The target was holo-[acyl-carrier-protein] synthase from Planctomycetia.

Target sequence: MEIIGMGSEIIECLRIRRMIERHGEFFLLRVYTMDEIEDCQQRRQSTELFAARWAAKEAVYRSIGTPWRRGLAWTDVEIRYSSEGEPHVQLRGMAKELSERRGVQTIRLTTAFCRAYATATSLALGGGAKPSIPPSETD

Starting nanobody, numbered sequentially: QVQLQESGGGLVQPGGSLRLSCAASGSTFKILLMGWYRQPPGKQREWVATIFRRGITRYADSVKGRFAISRDNAKNTVYLQMNDLKPEDTAVYYCNALYSGESSWGQGTQVTVSS

In silico complex, binder last:
């Protein structure tokens, strides 16, 4: 597989905390799915976890062609963590359409945070050679 | 800080009903949402239902149509009405509140559904 796109993002956790305080459920429901909200709520570091997902969503959008823009839904990029803590991306709606148009087959994501910052890096992969299916016509 | 106190758990036969209560105290005006989680024996805690400040509700697929979350704003209390209870609903049920990007948990109340 080839790298089709790559994106990264860093955000101050305090900025996310202030958005939550100022806008409440309007911010939460605009940016996060219920699965994401309930997962972040389970920990004392809920602000950092919200910030990491925010950074991840932006990094994913950058890796599939554009940073987040008006007309794109934050909730079309859902970040889930395995039991081992590995982040995974589920795309829906316009985010899924954009990824498919670019030939993205899979997305690799990593996230990290400390008290002050959260960061994410996304690699959109696909378009590589498929040696198991020969073409109908050779060059 | 927000403190949470659950009540209403107990032993019930399959098909029965229980109503859980979660009373909130402290800086309750800061609460953005309250919800119920449960931890079945030997399993990880899982989300059950959430109610937001403006009354929006959301449910896990496993409880939709059987459970109903509601609140009494005058008492700062959230309820979980659990109907048509099944053995897989057996768990410790926890109340949670999210405020200012932080969360608070209650101590939990045991619900046991057994024949």

All structures and binding effects were computed, and none was measured.

The first variant was L32F+R54S. Binder L32, in CDR1, had packed against target I20, while R54, in CDR2, had lain against target E25 and F26, holding E25 by a salt bridge and a backbone hydrogen bond. With both mutations made, the binder was predicted to grip more loosely than the starting baseline. F32 reached target I20, E21 and G24, and S54 hydrogen-bonded to E25, but the salt bridge was gone, as was a bond from binder E102 to target S46. Those losses may have outweighed the ring's extra packing.

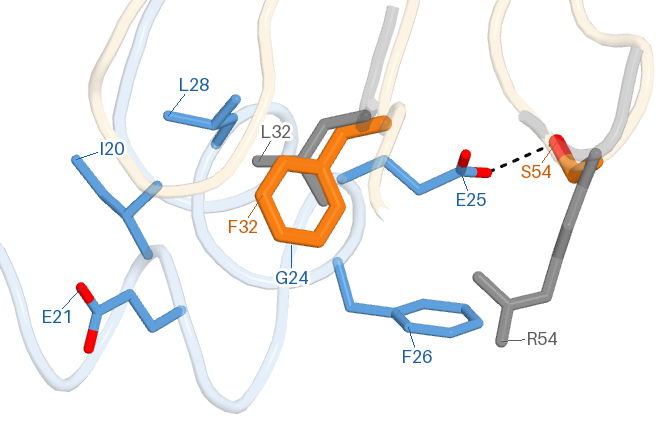
L32F+R54S near target I20, E21, G24 and E25, with old side chains gray, new ones orange and target residues blue. Dashes in these pictures mark polar contacts in a single prediction; a bond that most other predictions lack is treated as absent in the text.

Next came R53F+N96R. Binder R53 had only grazed target E25, and N96, in CDR3, had hydrogen-bonded to target Q41. Predicted engagement fell far below the baseline. No reliable pose emerged, possibly because arginine was too long for the space where asparagine met Q41.

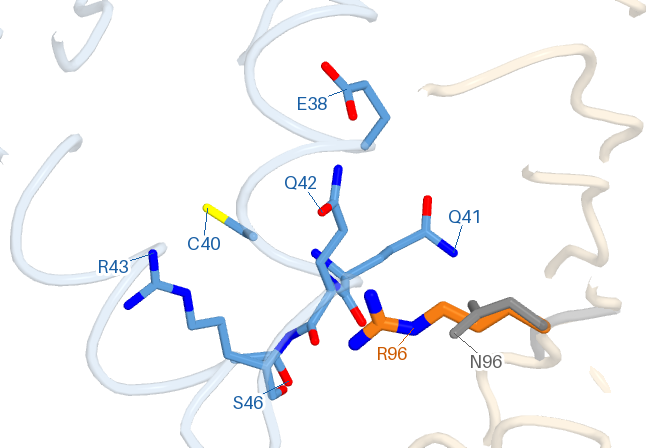
N96R overlaid on the earlier pose, near target E38, Q41 and Q42.

In L32I+T57I, the old leucine had touched target I20, and the CDR2 threonine had made no lasting contact. The variant's predicted affinity came out ahead, and it became the baseline. I32 kept target I20 and added G24, while I57 still had no steady partner. A branched side chain may have fitted this patch more closely, though an indirect effect of T57I remained possible.

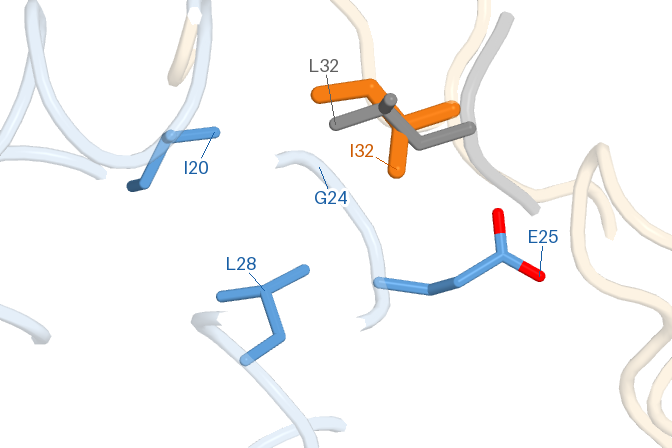
L32I beside target I20, G24, E25 and L28.

F52K+L98Y altered two hydrophobic contacts: binder F52 on target E25, L29 and M34, and binder L98 on target F50. Once it was made, the modelled grip was much weaker than the baseline's. The binder found no dependable placement. Lysine would have put a charge against the nonpolar L29 and M34, a plausible cost, though the tyrosine could also have contributed.

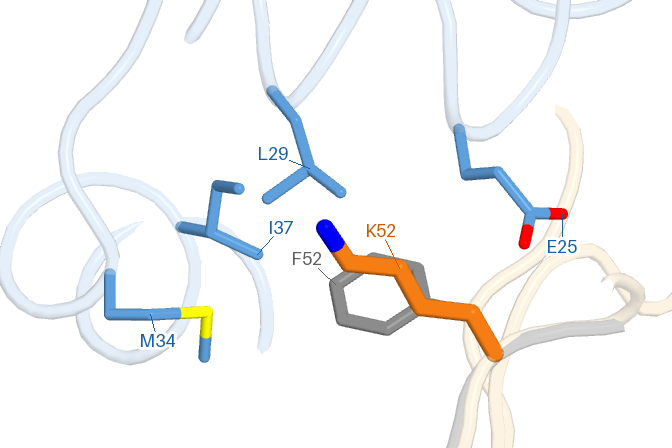
F52K overlaid on the earlier pose, near target E25, L29 and M34.

T50S+F52V+G101R followed. Binder T50 had packed on target M34 alongside F52, and G101 had used its backbone to hydrogen-bond to target T47. The computed effect on engagement was a large reduction, with no trustworthy pose. Two smaller side chains probably left M34 poorly covered, and arginine may have crowded the close approach of CDR3.

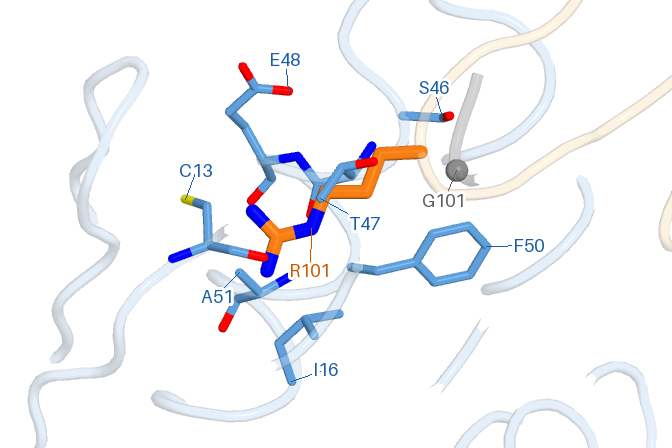
G101R overlaid on the earlier pose, near target S46, T47 and F50.

R53K+R54S+R58F replaced three CDR2 arginines. R53 and R54 had made backbone hydrogen bonds to target E25, R54 also packing against it, and R58 had rested on target M34. Set against the baseline, predicted affinity came out ahead, and all three mutations were carried forward. Both backbone bonds survived, S54 added another bond to E25, and F58 covered target L29 as well as M34. Binder I32 and S100 picked up target E25 and E21 respectively, while Y37 lost its bond to target Q41 and W105 its packing on Q42. An aromatic ring on the hydrophobic patch was a plausible source of the gain, but was not tested alone.

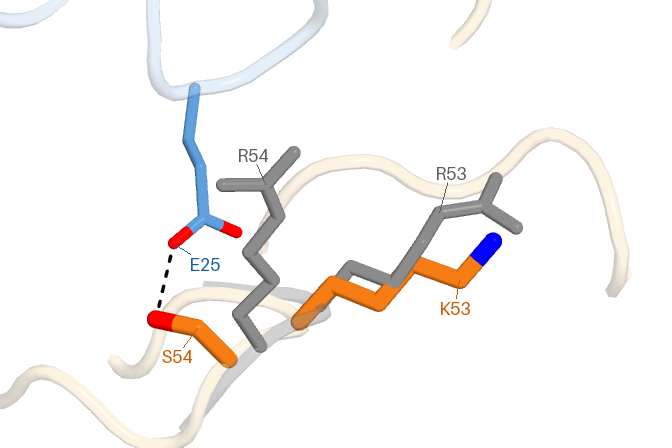
R53K and R54S beside target E25.

The next variant was L33F+F52I+S103R. Binder L33 had packed on target Q41, F52 on the E25, L29 and M34 patch, and S103 had hydrogen-bonded to the target backbone at Q41, R43 and R44. The binder was now expected to hold far more loosely than the baseline. It had no convincing pose, perhaps because two bulkier residues crowded Q41 while position 52 lost its ring.

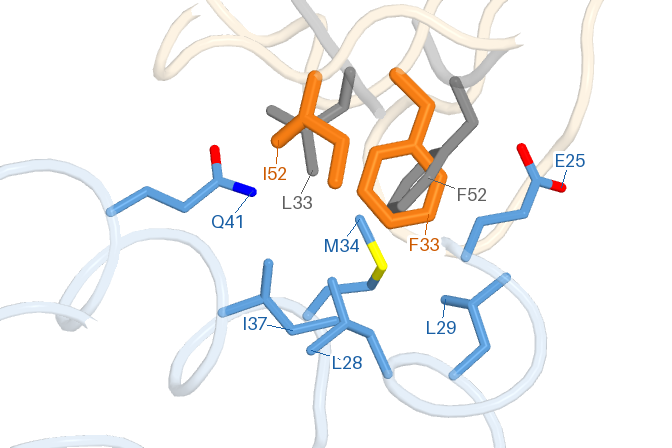
L33F and F52I near target E25, L29, M34 and Q41.

S54R+F58Y changed the serine bonded to target E25 and the phenylalanine lying on target L29 and M34. Predicted engagement dropped sharply from the baseline. Yet R54 formed a salt bridge to E25 and packed on target F26, Y58 kept both partners, and binder G101 and W105 gained contacts with target S46 and Q42. The contacts did not explain the drop, though a hydroxyl beside nonpolar residues might have been costly.

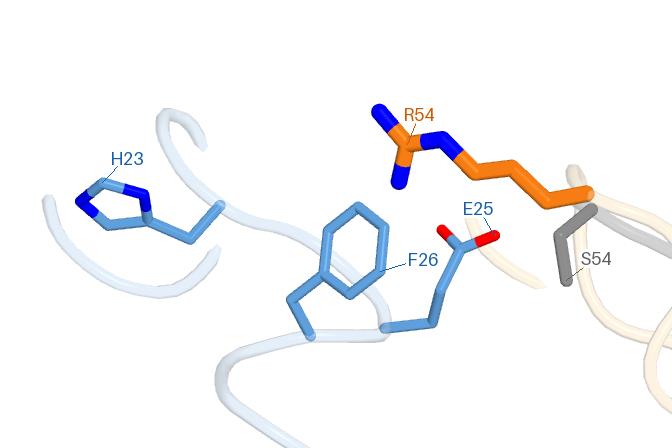
S54R beside target H23, E25 and F26.

In I32T+K53L, the isoleucine had packed on target G24 and E25, and the lysine had bonded to E25 through its backbone. Computed affinity came out behind the baseline. Both positions kept their contacts, while binder G101 lost a backbone bond to target S46 and W105 gained packing on target Q42. A more polar residue at 32, or the loss of positive charge near E25, could have been responsible.

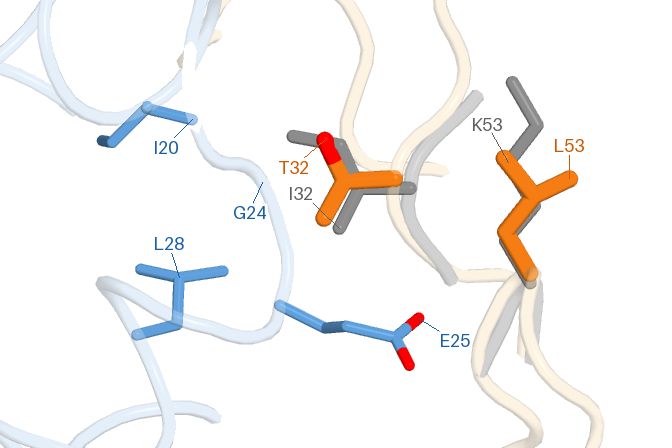
I32T and K53L near target I20, G24, E25 and L28.

S54D+L98I came next. Binder S54 had hydrogen-bonded to target E25, and L98 had packed on target Q41 and F50. With these in place, the predicted grip was far looser than the baseline's, and the placement was uncertain. Aspartate likely repelled E25, and isoleucine, branching nearer the backbone, may have fitted poorly against F50.

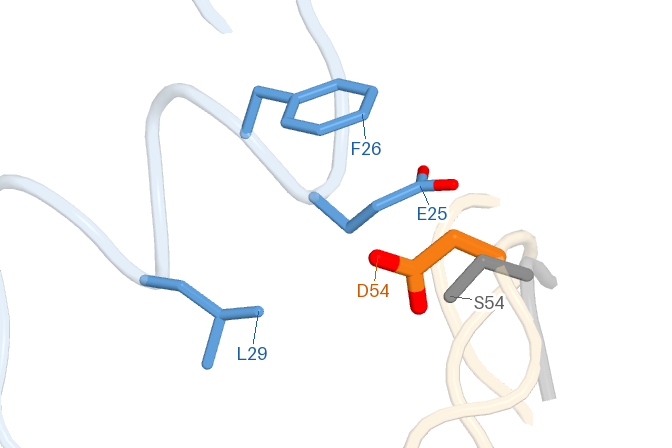
S54D near target E25, F26 and L29.

L98V+S100H+E102L lay wholly in CDR3. L98 had touched target Q41 and F50, S100 had packed on target E21 with a backbone bond to R17, and E102 had formed a salt bridge with R17. Modelled engagement was greatly reduced relative to the baseline. No credible pose was found. Valine may have been too short to reach F50, although the other two mutations clouded that reading.

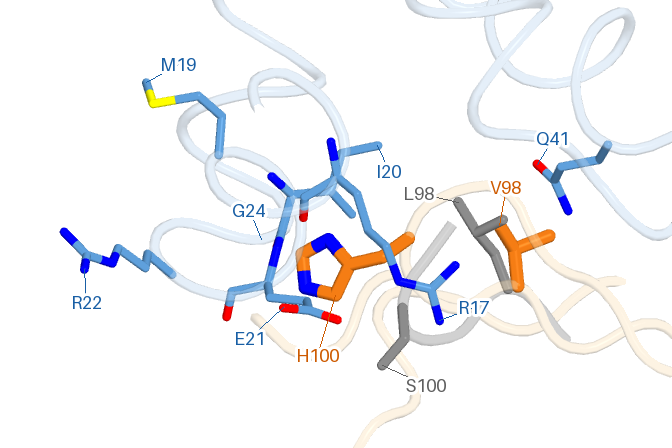
L98V and S100H overlaid on the earlier pose, near target R17, I20, E21 and Q41.

F52I+S54R revisited the ring on target E25, L29 and M34 and the serine bonded to E25. Its predicted affinity came out far behind the baseline, without a reliable pose. R54 had been compatible with a defined pose before, so suspicion fell mainly on the lost ring.

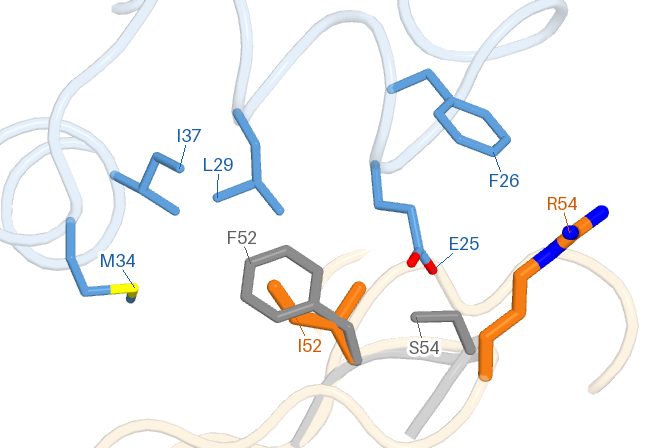
F52I and S54R overlaid on the earlier pose, near target E25, F26, L29 and M34.

F52L+N96P+E102K replaced the same ring, the asparagine bonded to target Q41 and the glutamate paired with target R17. Once these were made, the binder was predicted to grip much more weakly than the baseline. Its position could not be settled. Leucine offered less surface, proline lacked the side-chain amide, and lysine would have faced a like charge, so any of them could have mattered.

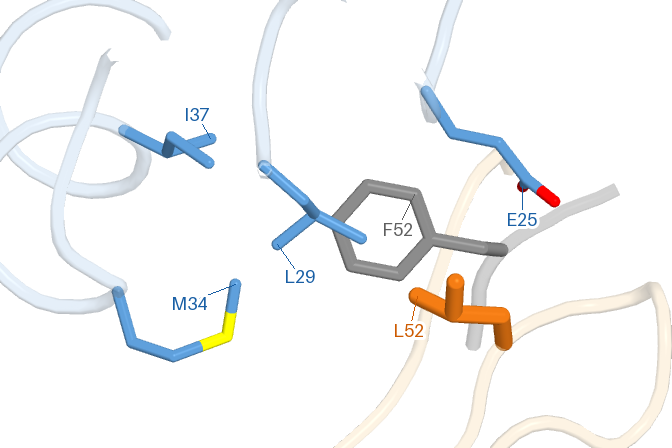
F52L near target E25, L29, M34 and I37.

In I32F+N96I+G101Y, binder I32 had packed on target G24 and E25, N96 had bonded to target Q41, and G101 had made backbone bonds to target S46 and T47. The computed effect was a steep loss of engagement, with no dependable pose. F32 had been accommodated earlier, which pointed toward the missing amide at 96 or the bulk at 101.

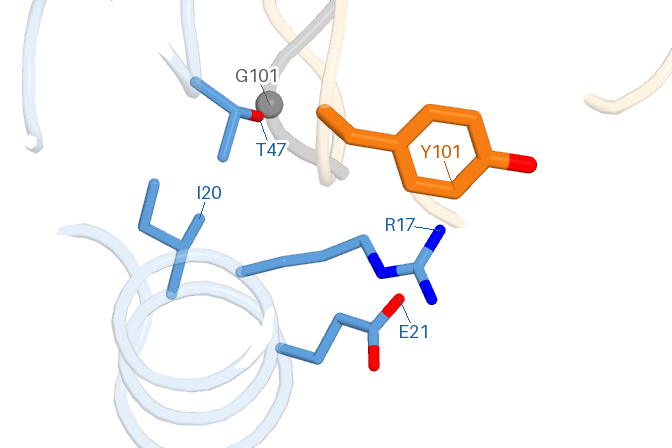
G101Y near target R17, I20, E21 and T47.

N96D+G101S made subtler changes to the residues bonded to target Q41 and to S46 and T47. Predicted affinity came out far behind the baseline, and no trustworthy pose emerged. Aspartate's charge may have been unwelcome near target E38, or the loop may have needed glycine's backbone freedom.

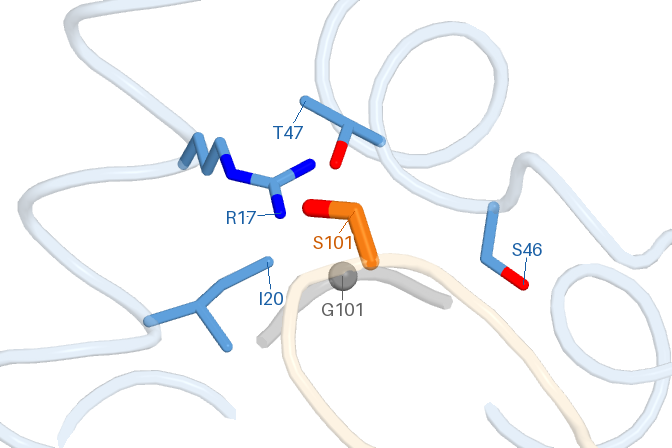
N96D+G101S overlaid on the earlier pose, showing G101S near target R17, S46 and T47.

L98F+E102W replaced the leucine on target Q41 and F50 and the glutamate salt-bridged to target R17. With both made, the binder was predicted to grip more tightly than the baseline, and both were kept. F98 packed on the same two residues, while W102 only brushed target S46. Binder Y37 gained hydrogen bonds to target E38 and Q41, and binder R45 gained one to Q42. The salt bridge and the bonds from G101 to target S46 and T47 disappeared. The larger ring may have filled the space by F50 better and shifted the loop, though neither mutation was tested alone.

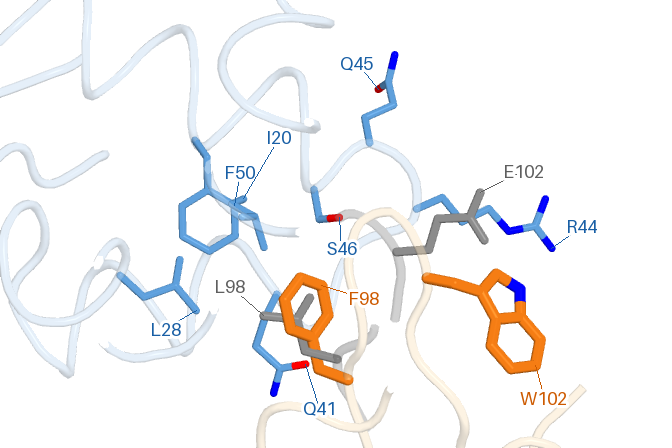
L98F and E102W near target I20, Q41, S46 and F50.

The best design overall was L32I+R53K+R54S+T57I+R58F+L98F+E102W, with a confidently modelled interface and predicted binding far better than the start.

Final sequence: QVQLQESGGGLVQPGGSLRLSCAASGSTFKIILMGWYRQPPGKQREWVATIFKSGIIFYADSVKGRFAISRDNAKNTVYLQMNDLKPEDTAVYYCNAFYSGWSSWGQGTQVTVSS

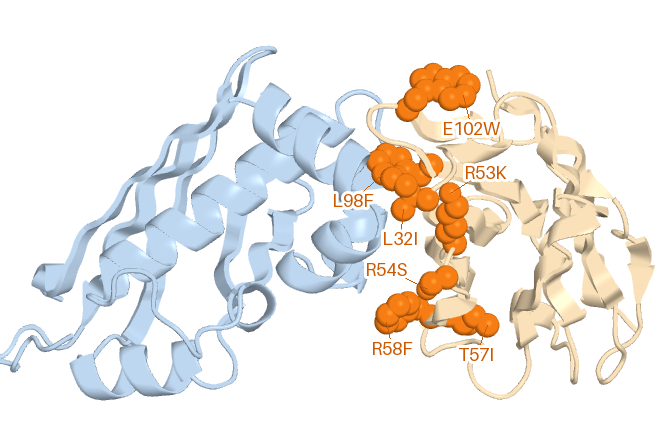
The final complex, target pale blue and binder pale orange, with side chains that differ from the start as orange spheres.

For this target, the predictions favored aromatic cover over a mostly helical surface. Binder F52 and F58 lay on target L29 and M34, with W47 and T50 also on M34, and binder F98 lay on target Q41 and F50. Around that packing, they favored isoleucine at binder 32 against target G24 and E25, and a small neutral hydrogen-bonding residue at 54 facing E25. Target E38, Q41 and Q42 were met by polar partners, chiefly binder Y37, R45, N96 and S103. Salt bridges to target E25 and R17 appeared dispensable.

Every variant that replaced binder F52, N96 or G101 lost a reliable pose, so the predictions favored keeping all three. They also argued against valine, isoleucine or tyrosine at 98, negative charge at 54, and pairing R54 with Y58. Because mutations always came in groups, each of these preferences remained an inference.